Engineer: The target is Immunity protein 50 of a polymorphic toxin system, from the Rhizobium/Agrobacterium group: MGNYFQQKTDGHSPCDQTCFVQMTDITFDSENVSLEMGFLELDPNDQRSTRWSVRLGIKHSTGCFSYLATDVWFDTDMWDKFRIDLSSKEPKILKLLDMSEYFRFVIERTATCFEITIQLHEPIISQGTIRLEAHLKSDLDGPFLRNLGDAFGACPKFW

The starting design is a 63-residue minibinder: PSSPKVEEELDRLEAEIEERGAGSVEEKEQIIFEQIEELQQEGDEEAMSAVRALYLVLMALRQ

Predicted starting complex, target first:
Amino acid sequence: MGNYFQQKTDGHSPCDQTCFVQMTDITFDSENVSLEMGFLELDPNDQRSTRWSVRLGIKHSTGCFSYLATDVWFDTDMWDKFRIDLSSKEPKILKLLDMSEYFRFVIERTATCFEITIQLHEPIISQGTIRLEAHLKSDLDGPFLRNLGDAFGACPKFW
Amino acid sequence: PSSPKVEEELDRLEAEIEERGAGSVEEKEQIIFEQIEELQQEGDEEAMSAVRALYLVLMALRQ
């Protein structure tokens, strides 16, 4: 658990726990999905593995699900391809997969829409398997892909 | 205009490069990664801002 928030007070209610201020390099928000990502480190040994904080929100009419992790690793070639593909009209499938494939963000361009699949999958825990999936559609001329591309395009490249 | 911590760490990098006589890209990269590791252990906002600046120096060095 890498993130804490200190609530502001008038100075009469001290908080012993310090909130970490998370550097956020990617901010994306839509009707049903929010995504915040921050670059944390480049593995000095292979210089191709990057560690990120990821905050994913899935919102629906009766509730929400929030996911926060600070140990999500992406290969630089995978990351760069996804960022380029967000700006292009040619690829039919755009993928952002962490190196363990526990975090999967996949966009498929069809003749009529973008089909978006977001998956969180942790296959080995003491009590079994955790899986969450969201399946969404977006109009080809709607703002989803453009806004996502803008968010990733604004991220500095640290490798 | 960068924060005082970022400026301090960039100055410290330059001083370390000179002190160690690091002439090659590889020697400079090693110093940068060592400094990043130290700052990662600090972990506060100012330290992480300096980490980001050091990664950008690393990228510039590799051009």
């Amino acid at each position: 658990m890498g993130n804490y928030f200190q609530q502001k007070t008038d100075g009469h209610s001290p908080c012993d726990q310090t909130c970490f201020v998370q550097m956020t390099d990617i901010t994306f928000d839509s009707e049903n999905v929010s995504l915040e990502m921050g670059f944390l480190e480049l593995d000095p040994n292979d210089q191709r593995s990057t560690r990120w904080s990821v905050r994913l929100g899935i919102k629906h009419s009766t509730g929400c699900f929030s996911y926060l992790a600070t140990d999500v690793w992406f290969d630089t070639d995978m990351w760069d391809k996804f960022r380029i593909d967000l700006s292009s009209k040619e690829p039919k499938i755009l993928k952002l997969l962490d190196m363990s494939e526990y975090f999967r963000f996949v966009i498929e361009r069809t003749a009529t829409c973008f089909e978006i699949t977001i998956q969180l999958h942790e296959p080995i825990i003491s009590q079994g398997t955790i899986r969450l999936e969201a399946h969404l559609k977006s109009d080809l001329d709607g703002p989803f892909l453009r806004n996502l591309g803008d968010a990733f395009g604004a991220c500095p490249k640290f490798w | 205009p960068s924060s005082p911590k970022v400026e301090e760490e960039l100055d410290r990098l330059e001083a370390e490069i000179e002190e160690r006589g690091a002439g090659s890209v590889e020697e400079k990269e090693q110093i940068i990664f060592e400094q990043i590791e130290e700052l990662q252990q600090e972990g506060d906002e100012e330290a992480m801002s300096a980490v980001r600046a050091l990664y950008l120096v690393l990228m510039a060095l590799r051009q």

Where do they meet?

Analyst: The structures and binding outcomes here are all computed, not measured. The site combines target strand residues, including Asp25, Phe39 to Leu42 and Arg51, with loop residues Val21, Met23, Pro44, Gln47 and Pro156 to Trp159. The binder presents Phe33 and Gln40 from helix 2, and Arg52, Tyr55, Leu56, Met59 and Arg62 from helix 3.

Engineer: Taking that as the working design, what happens to binding in the mutant with p.Gln40Arg and p.Met59Pro?

Analyst: It likely drops sharply. Binder Gln40 hydrogen-bonds to the backbone of target Leu40, and binder Met59 rests against target Phe158 and Trp159, but the mutant has no reliable placement. Proline probably disrupts helix 3, though the substitutions aren't tested separately.

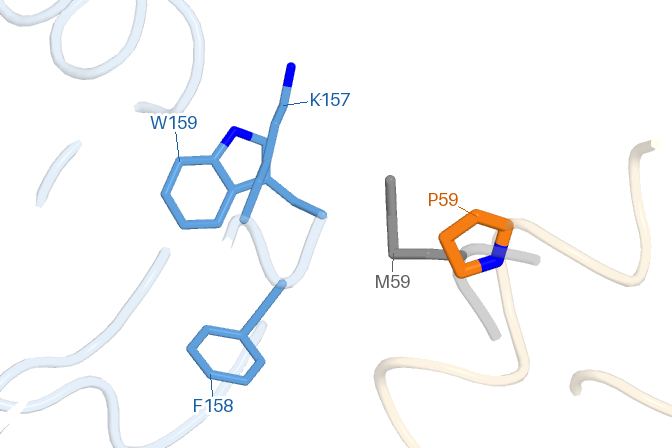
The p.Met59Pro substitution, overlaid on the earlier pose near Lys157, Phe158 and Trp159, with the old side chain gray, the new one orange and target residues blue. Only one of the repeated predictions is pictured each time, with dashes for its possible hydrogen bonds; the text goes by what most predictions agree on, which may be fewer bonds.

Engineer: What's the effect of p.Phe33Leu with p.Tyr55Trp?

Analyst: Negative, and strongly so in the prediction. Binder Phe33 lies against target Pro44 and Gln47. Binder Tyr55 nestles among target Phe39, Glu41, Leu42 and Phe158, hydrogen-bonding to the Leu42 backbone. No dependable pose remains, perhaps because tryptophan is bulkier and lacks tyrosine's hydroxyl.

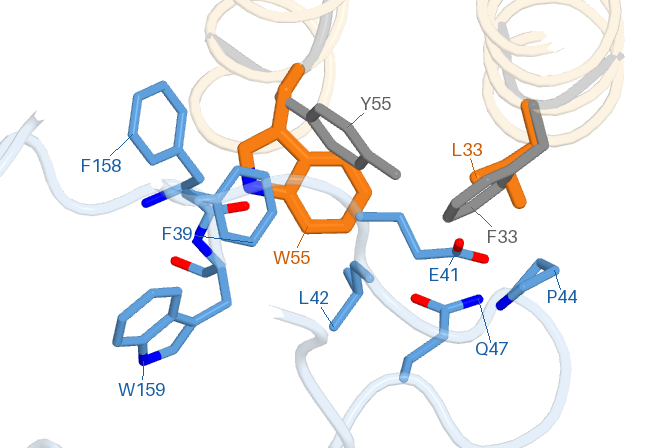
The p.Tyr55Trp and p.Phe33Leu substitutions, overlaid on the earlier pose near target Phe39, Leu42, Pro44 and Phe158.

Engineer: Is the mutant with p.Phe33His and p.Gln40Tyr worth pursuing?

Analyst: No, it's predicted to bind worse, and its placement is uncertain. Histidine offers target Pro44 a more polar ring, and tyrosine may not reproduce glutamine's bond to the target backbone. Either could be responsible.

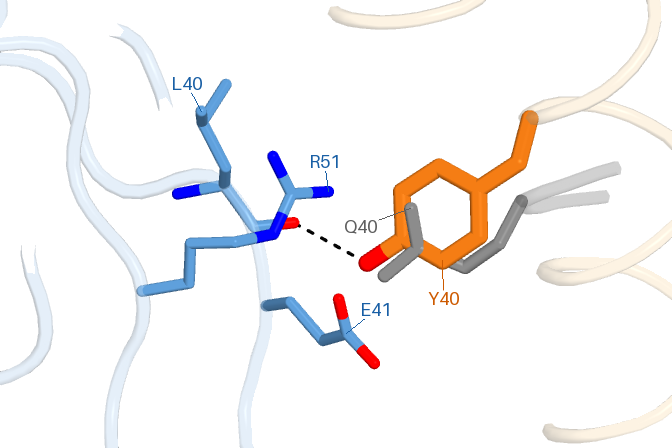
The p.Gln40Tyr substitution beside target Leu40, Glu41 and Arg51.

Engineer: True or false: with p.Glu45Lys and p.Met59Ala, the binder holds less tightly than the working design.

Analyst: False; it's predicted to bind more tightly, and both are carried forward. Binder Lys45 settles against target Val21, which glutamate only grazes. Binder Ala59 keeps methionine's contacts with target Phe158 and Trp159, and binder Arg62 now also leans on target Gln47. A small, helix-friendly residue seems sufficient against those rings, but the credit belongs to the pair.

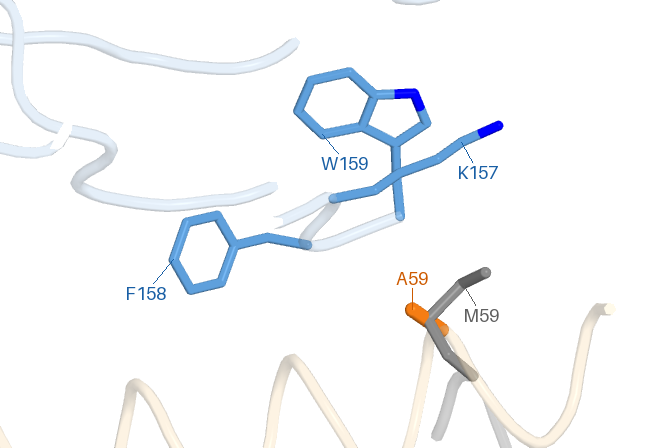
The p.Met59Ala substitution beside target Lys157, Phe158 and Trp159.

Engineer: Do p.Glu29Ala and p.Asp44Thr reduce the binder's hold?

Analyst: No, the modelled hold becomes firmer, so both join the working design. The contacts don't explain it. Helix 2's Glu29 only brushes target Gln47, alanine makes no lasting contact, and neither residue at binder loop position 44 does either. Binder Arg62 even loses its extra packing. Shedding negative charge near an acidic target might help.

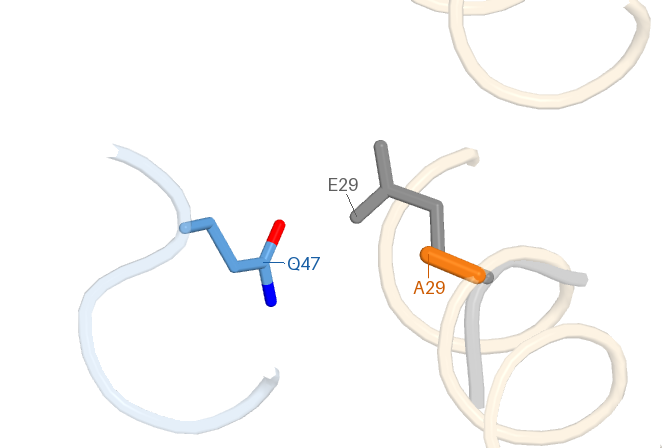
The p.Glu29Ala substitution near target Gln47.

Engineer: True or false: p.Phe33Trp with p.Arg62Lys changes binding very little.

Analyst: True, as predicted, and neither is adopted. Binder Phe33 by now touches target Leu42 as well as Pro44 and Gln47, and tryptophan covers the same patch. Lysine keeps arginine's hydrogen bond to target Gln47. Each appears to do its predecessor's job.

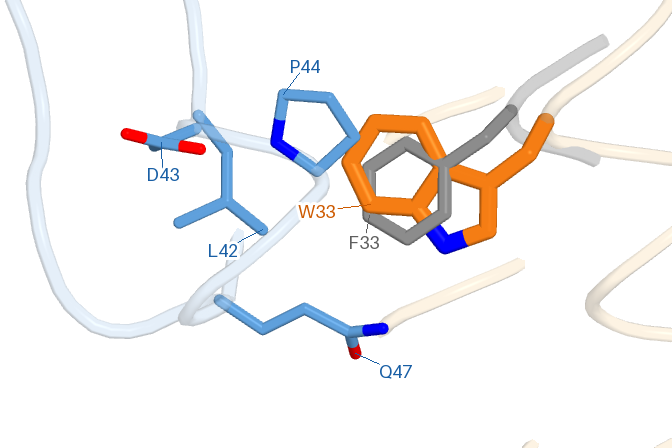
The p.Phe33Trp substitution beside target Leu42, Asp43, Pro44 and Gln47.

Engineer: What happens to binding with p.Phe33Met and p.Gln40Gly?

Analyst: It likely goes down. Methionine only skims target Pro44, giving up the ring's contacts with Leu42 and Gln47. Binder Gln40 lightly touches target Leu40 and Glu41 in the working design, and glycine loses even that. Glycine may also loosen helix 2.

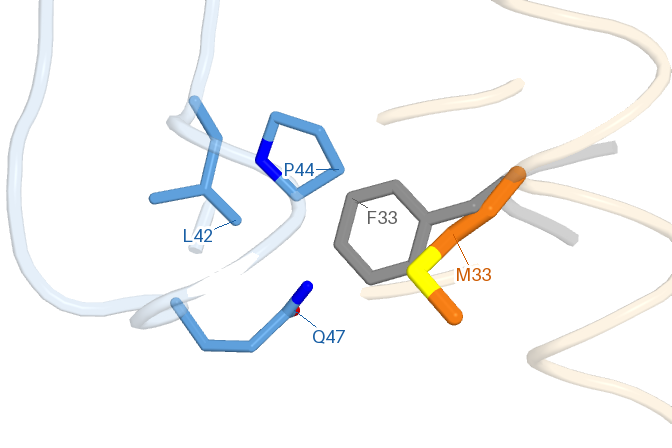
The p.Phe33Met substitution beside target Leu42, Pro44 and Gln47.

Engineer: What's the effect of p.Leu56Asp with p.Ala59Pro?

Analyst: Negative, by a wide predicted margin, with no trustworthy pose. Binder Leu56 and Ala59 both lie against target Phe158. Aspartate would press a charge against that nonpolar ring, while proline would break the backbone hydrogen bonding of helix 3.

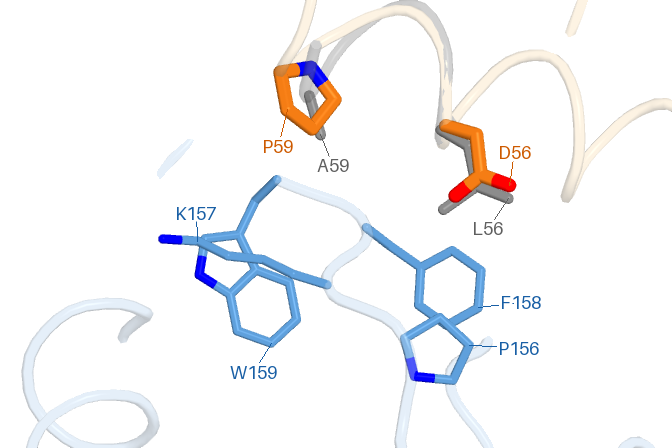
The p.Ala59Pro and p.Leu56Asp substitutions, overlaid on the earlier pose near target Pro156, Lys157, Phe158 and Trp159.

Engineer: Is the mutant with p.Thr44Asp and p.Ala59Met worth pursuing?

Analyst: No, it's expected to bind worse. Both restore starting residues. Binder Met59 touches target Phe158 and Trp159 as alanine does, binder Asp44 stays clear of the target, and binder Gln40 even regains its bond to target Leu40. The contacts don't account for the decline, but at least one of Thr44 and Ala59 seems useful.

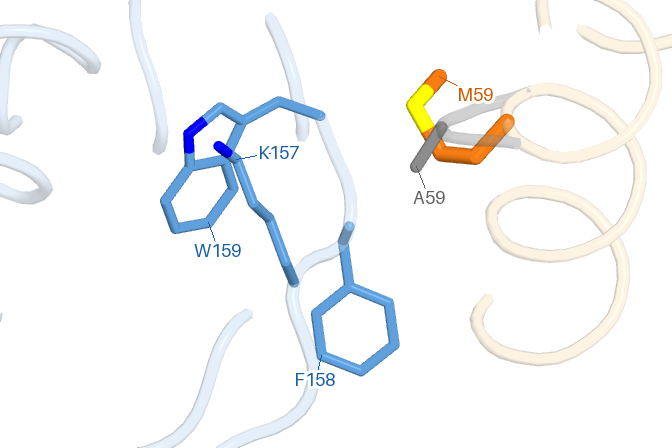
The p.Ala59Met substitution beside target Lys157, Phe158 and Trp159.

Engineer: True or false: the mutant with p.Gln40Arg and p.Ala59Trp binds less tightly.

Analyst: True, in the prediction. Binder Arg40 forms a salt bridge with target Glu41, though it nears the positive target Arg51. Binder Trp59 touches target Trp159 and hydrogen-bonds to its backbone, but loses Phe158, while binder Met48 gains contact with target Met23. The large ring may fit awkwardly; the added contacts bring no net benefit.

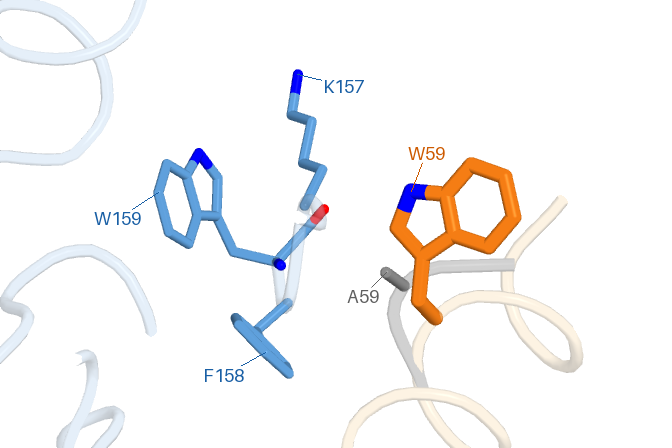
The p.Ala59Trp substitution beside target Lys157, Phe158 and Trp159.

Engineer: Do p.Tyr55Arg and p.Leu56Ala reduce the hold?

Analyst: Yes, the predicted hold is greatly reduced, and the binder can't be placed reliably. Arginine would put a charge where tyrosine's ring meets target Phe39, Leu42 and Phe158. Alanine probably covers less of Phe158 than leucine does.

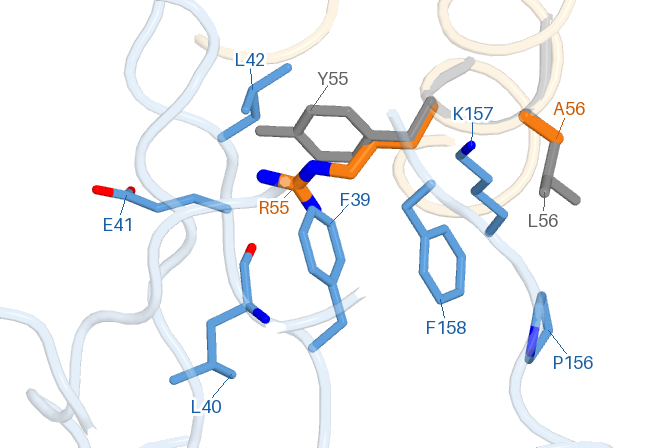
The p.Tyr55Arg and p.Leu56Ala substitutions, overlaid on the earlier pose near target Phe39, Glu41, Leu42 and Phe158.

Engineer: True or false: p.Phe33Tyr with p.Leu56Trp changes binding very little.

Analyst: False; predicted binding deteriorates badly, and the pose becomes uncertain. Binder position 33 accepts tryptophan in an earlier mutant, so suspicion falls on Trp56 crowding target Phe158. Still, tyrosine's hydroxyl could be unwelcome near target Leu42 and Pro44.

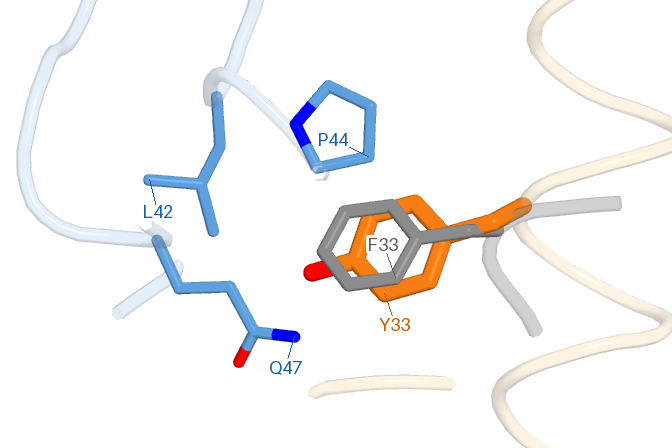
The p.Phe33Tyr substitution beside target Leu42, Pro44 and Gln47.

Engineer: What happens to binding with p.Phe33Leu and p.Ala59Asp?

Analyst: It likely falls steeply, with no credible pose. Leucine lacks the flat face that phenylalanine lays over target Leu42, Pro44 and Gln47. Aspartate sets a short, charged side chain against target Phe158 and Trp159, where shedding its water would presumably be costly.

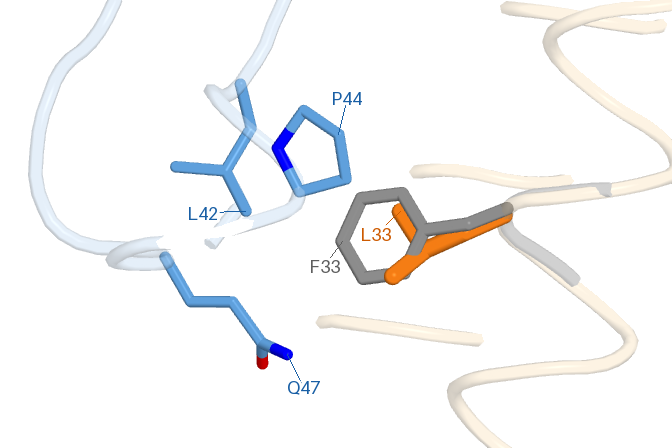
The p.Phe33Leu substitution, overlaid on the earlier pose near target Leu42, Pro44 and Gln47.

Engineer: What's the effect of p.Phe33Thr with p.Arg52Leu?

Analyst: Negative, and heavily so as modelled, leaving no settled pose. Binder Arg52 lies along target Met23 and Phe158 and forms a salt bridge with target Asp25. Leucine can't supply that charge, and threonine removes the ring at binder position 33, so two anchors probably go at once.

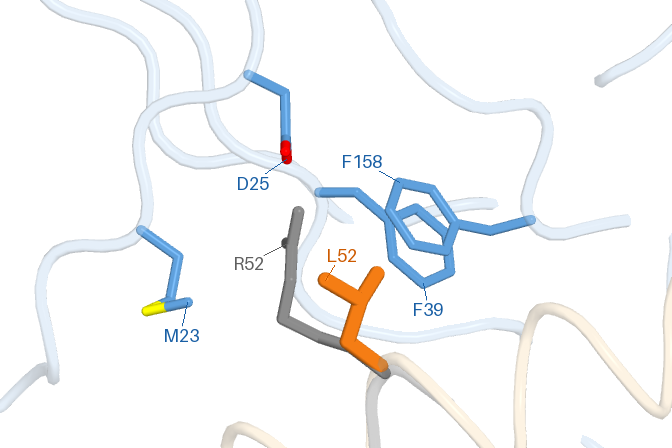
The p.Arg52Leu substitution, overlaid on the earlier pose near target Met23, Asp25, Phe39 and Phe158.

Engineer: Is the mutant with p.Phe33Met and p.Tyr55Asn worth pursuing?

Analyst: No, it's predicted to bind far worse, in a different pose. Binder Met33 now touches target Ile124, and binder Asn55 hydrogen-bonds to target Tyr102, both outside the original site. Losing both rings apparently leaves too little to keep the binder in place.

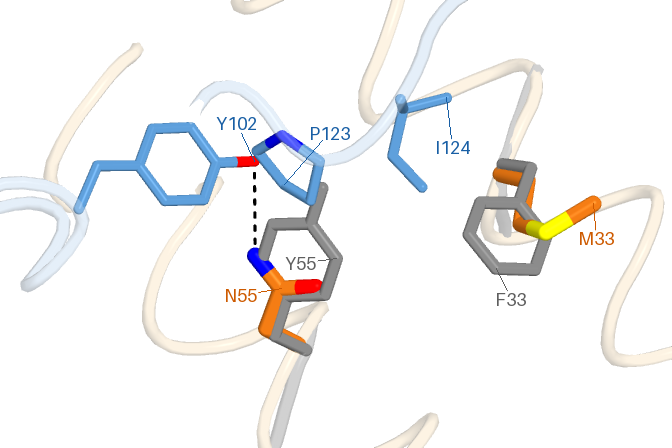
The p.Tyr55Asn and p.Phe33Met substitutions near target Tyr102, Pro123 and Ile124, with the old binder overlaid on the new pose.

Engineer: True or false: the mutant with p.Met48Ile and p.Ala59Lys binds less tightly.

Analyst: False; predicted binding is roughly equal, and the working design stands. In helix 3, Ile48 brushes target Val21 and Met23, where methionine has no lasting contact. Binder Lys59 loses target Phe158 but keeps Trp159 and hydrogen-bonds to the Lys157 backbone. Binder Gln40 regains its bond to target Leu40, while binder Phe33 slips off target Leu42. The gains and losses may cancel.

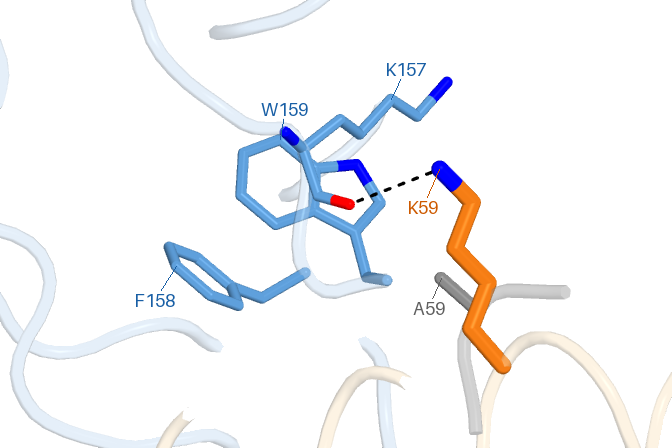
The p.Ala59Lys substitution beside target Lys157, Phe158 and Trp159.

Engineer: Do p.Gln40Arg and p.Arg62Lys reduce the hold?

Analyst: No, the computed hold becomes firmer, and both are kept. Where glutamine makes only glancing contact, binder Arg40 hydrogen-bonds to the backbone of target Leu40 and lies against Glu41, despite the nearby target Arg51. Binder Lys62 preserves the bond to target Gln47. Arg40 is the likelier contributor, though it isn't isolated, and its earlier poor showings may reflect the accompanying Pro59 and Trp59.

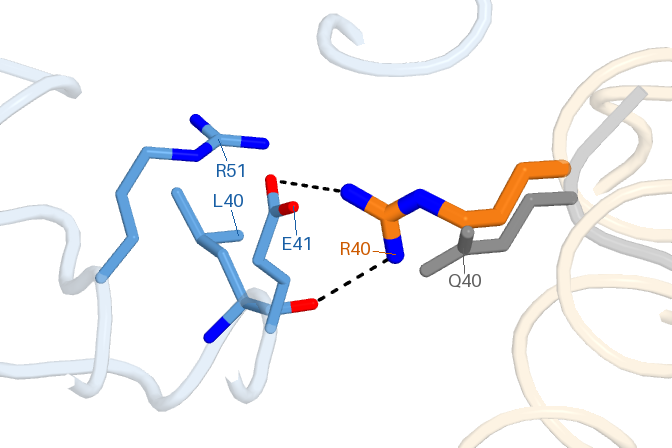
The p.Gln40Arg substitution beside target Leu40, Glu41 and Arg51.

Engineer: True or false: p.Arg40Ala with p.Lys45Arg changes binding very little.

Analyst: False; predicted binding deteriorates sharply, and no convincing pose emerges. Alanine can't reproduce arginine's reach to target Leu40 and Glu41. Binder Lys45 no longer touches the target consistently and its replacement keeps the charge, so losing Arg40 seems the likelier cause.

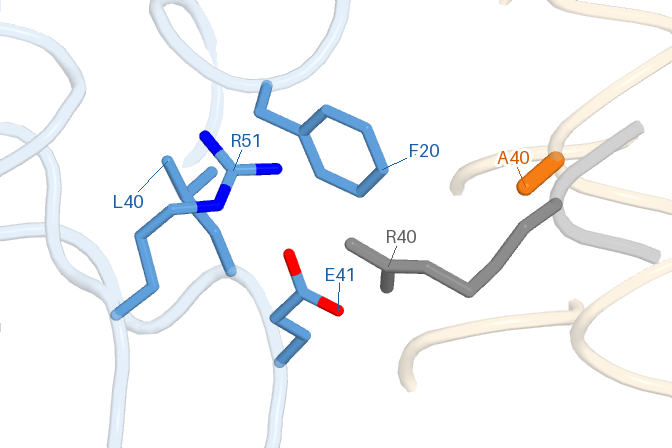
The p.Arg40Ala substitution near target Phe20, Leu40, Glu41 and Arg51.

Engineer: Which design comes out best overall?

Analyst: The one carrying p.Glu29Ala, p.Gln40Arg, p.Asp44Thr, p.Glu45Lys, p.Met59Ala and p.Arg62Lys. It's predicted to bind far better than the start, with a confidently modelled interface: PSSPKVEEELDRLEAEIEERGAGSVEEKAQIIFEQIEELRQEGTKEAMSAVRALYLVLAALKQ

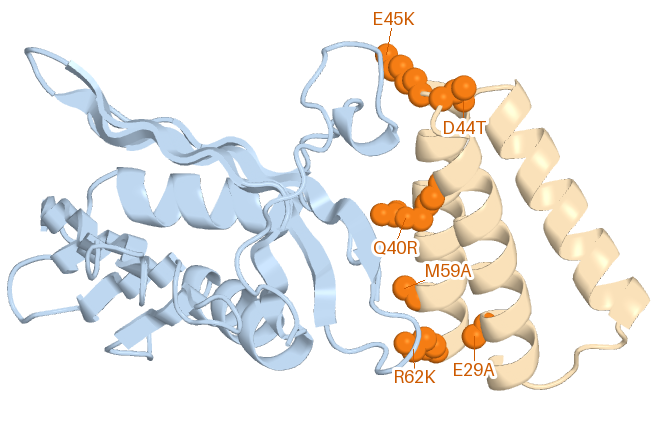
The final complex, with the target pale blue, the binder pale orange and side chains that differ from the start as orange spheres.

Engineer: So what does this target want from a binder?

Analyst: Every mutant pairs substitutions, so single-position preferences are inferences. The predictions favor a nonpolar core around target Phe158, with binder Tyr55 also reaching target Phe39 and the Leu42 backbone, and binder Leu56 alongside. Alanine suits binder position 59, and lysine appears tolerable. Binder position 33 wants phenylalanine or tryptophan over target Leu42, Pro44 and Gln47.

Around that core, they favor long, positive side chains on the binder: Arg52 for target Asp25, Arg40 for target Leu40 and Glu41, and lysine or arginine at 62 for target Gln47. Fewer acidic residues at binder positions 29, 44 and 45 may also help. They disfavor proline or aspartate facing the target's aromatic rings, tryptophan at binder positions 55, 56 or 59, stripping the ring from 33 or 55, and shortening the side chain at 40 or 52.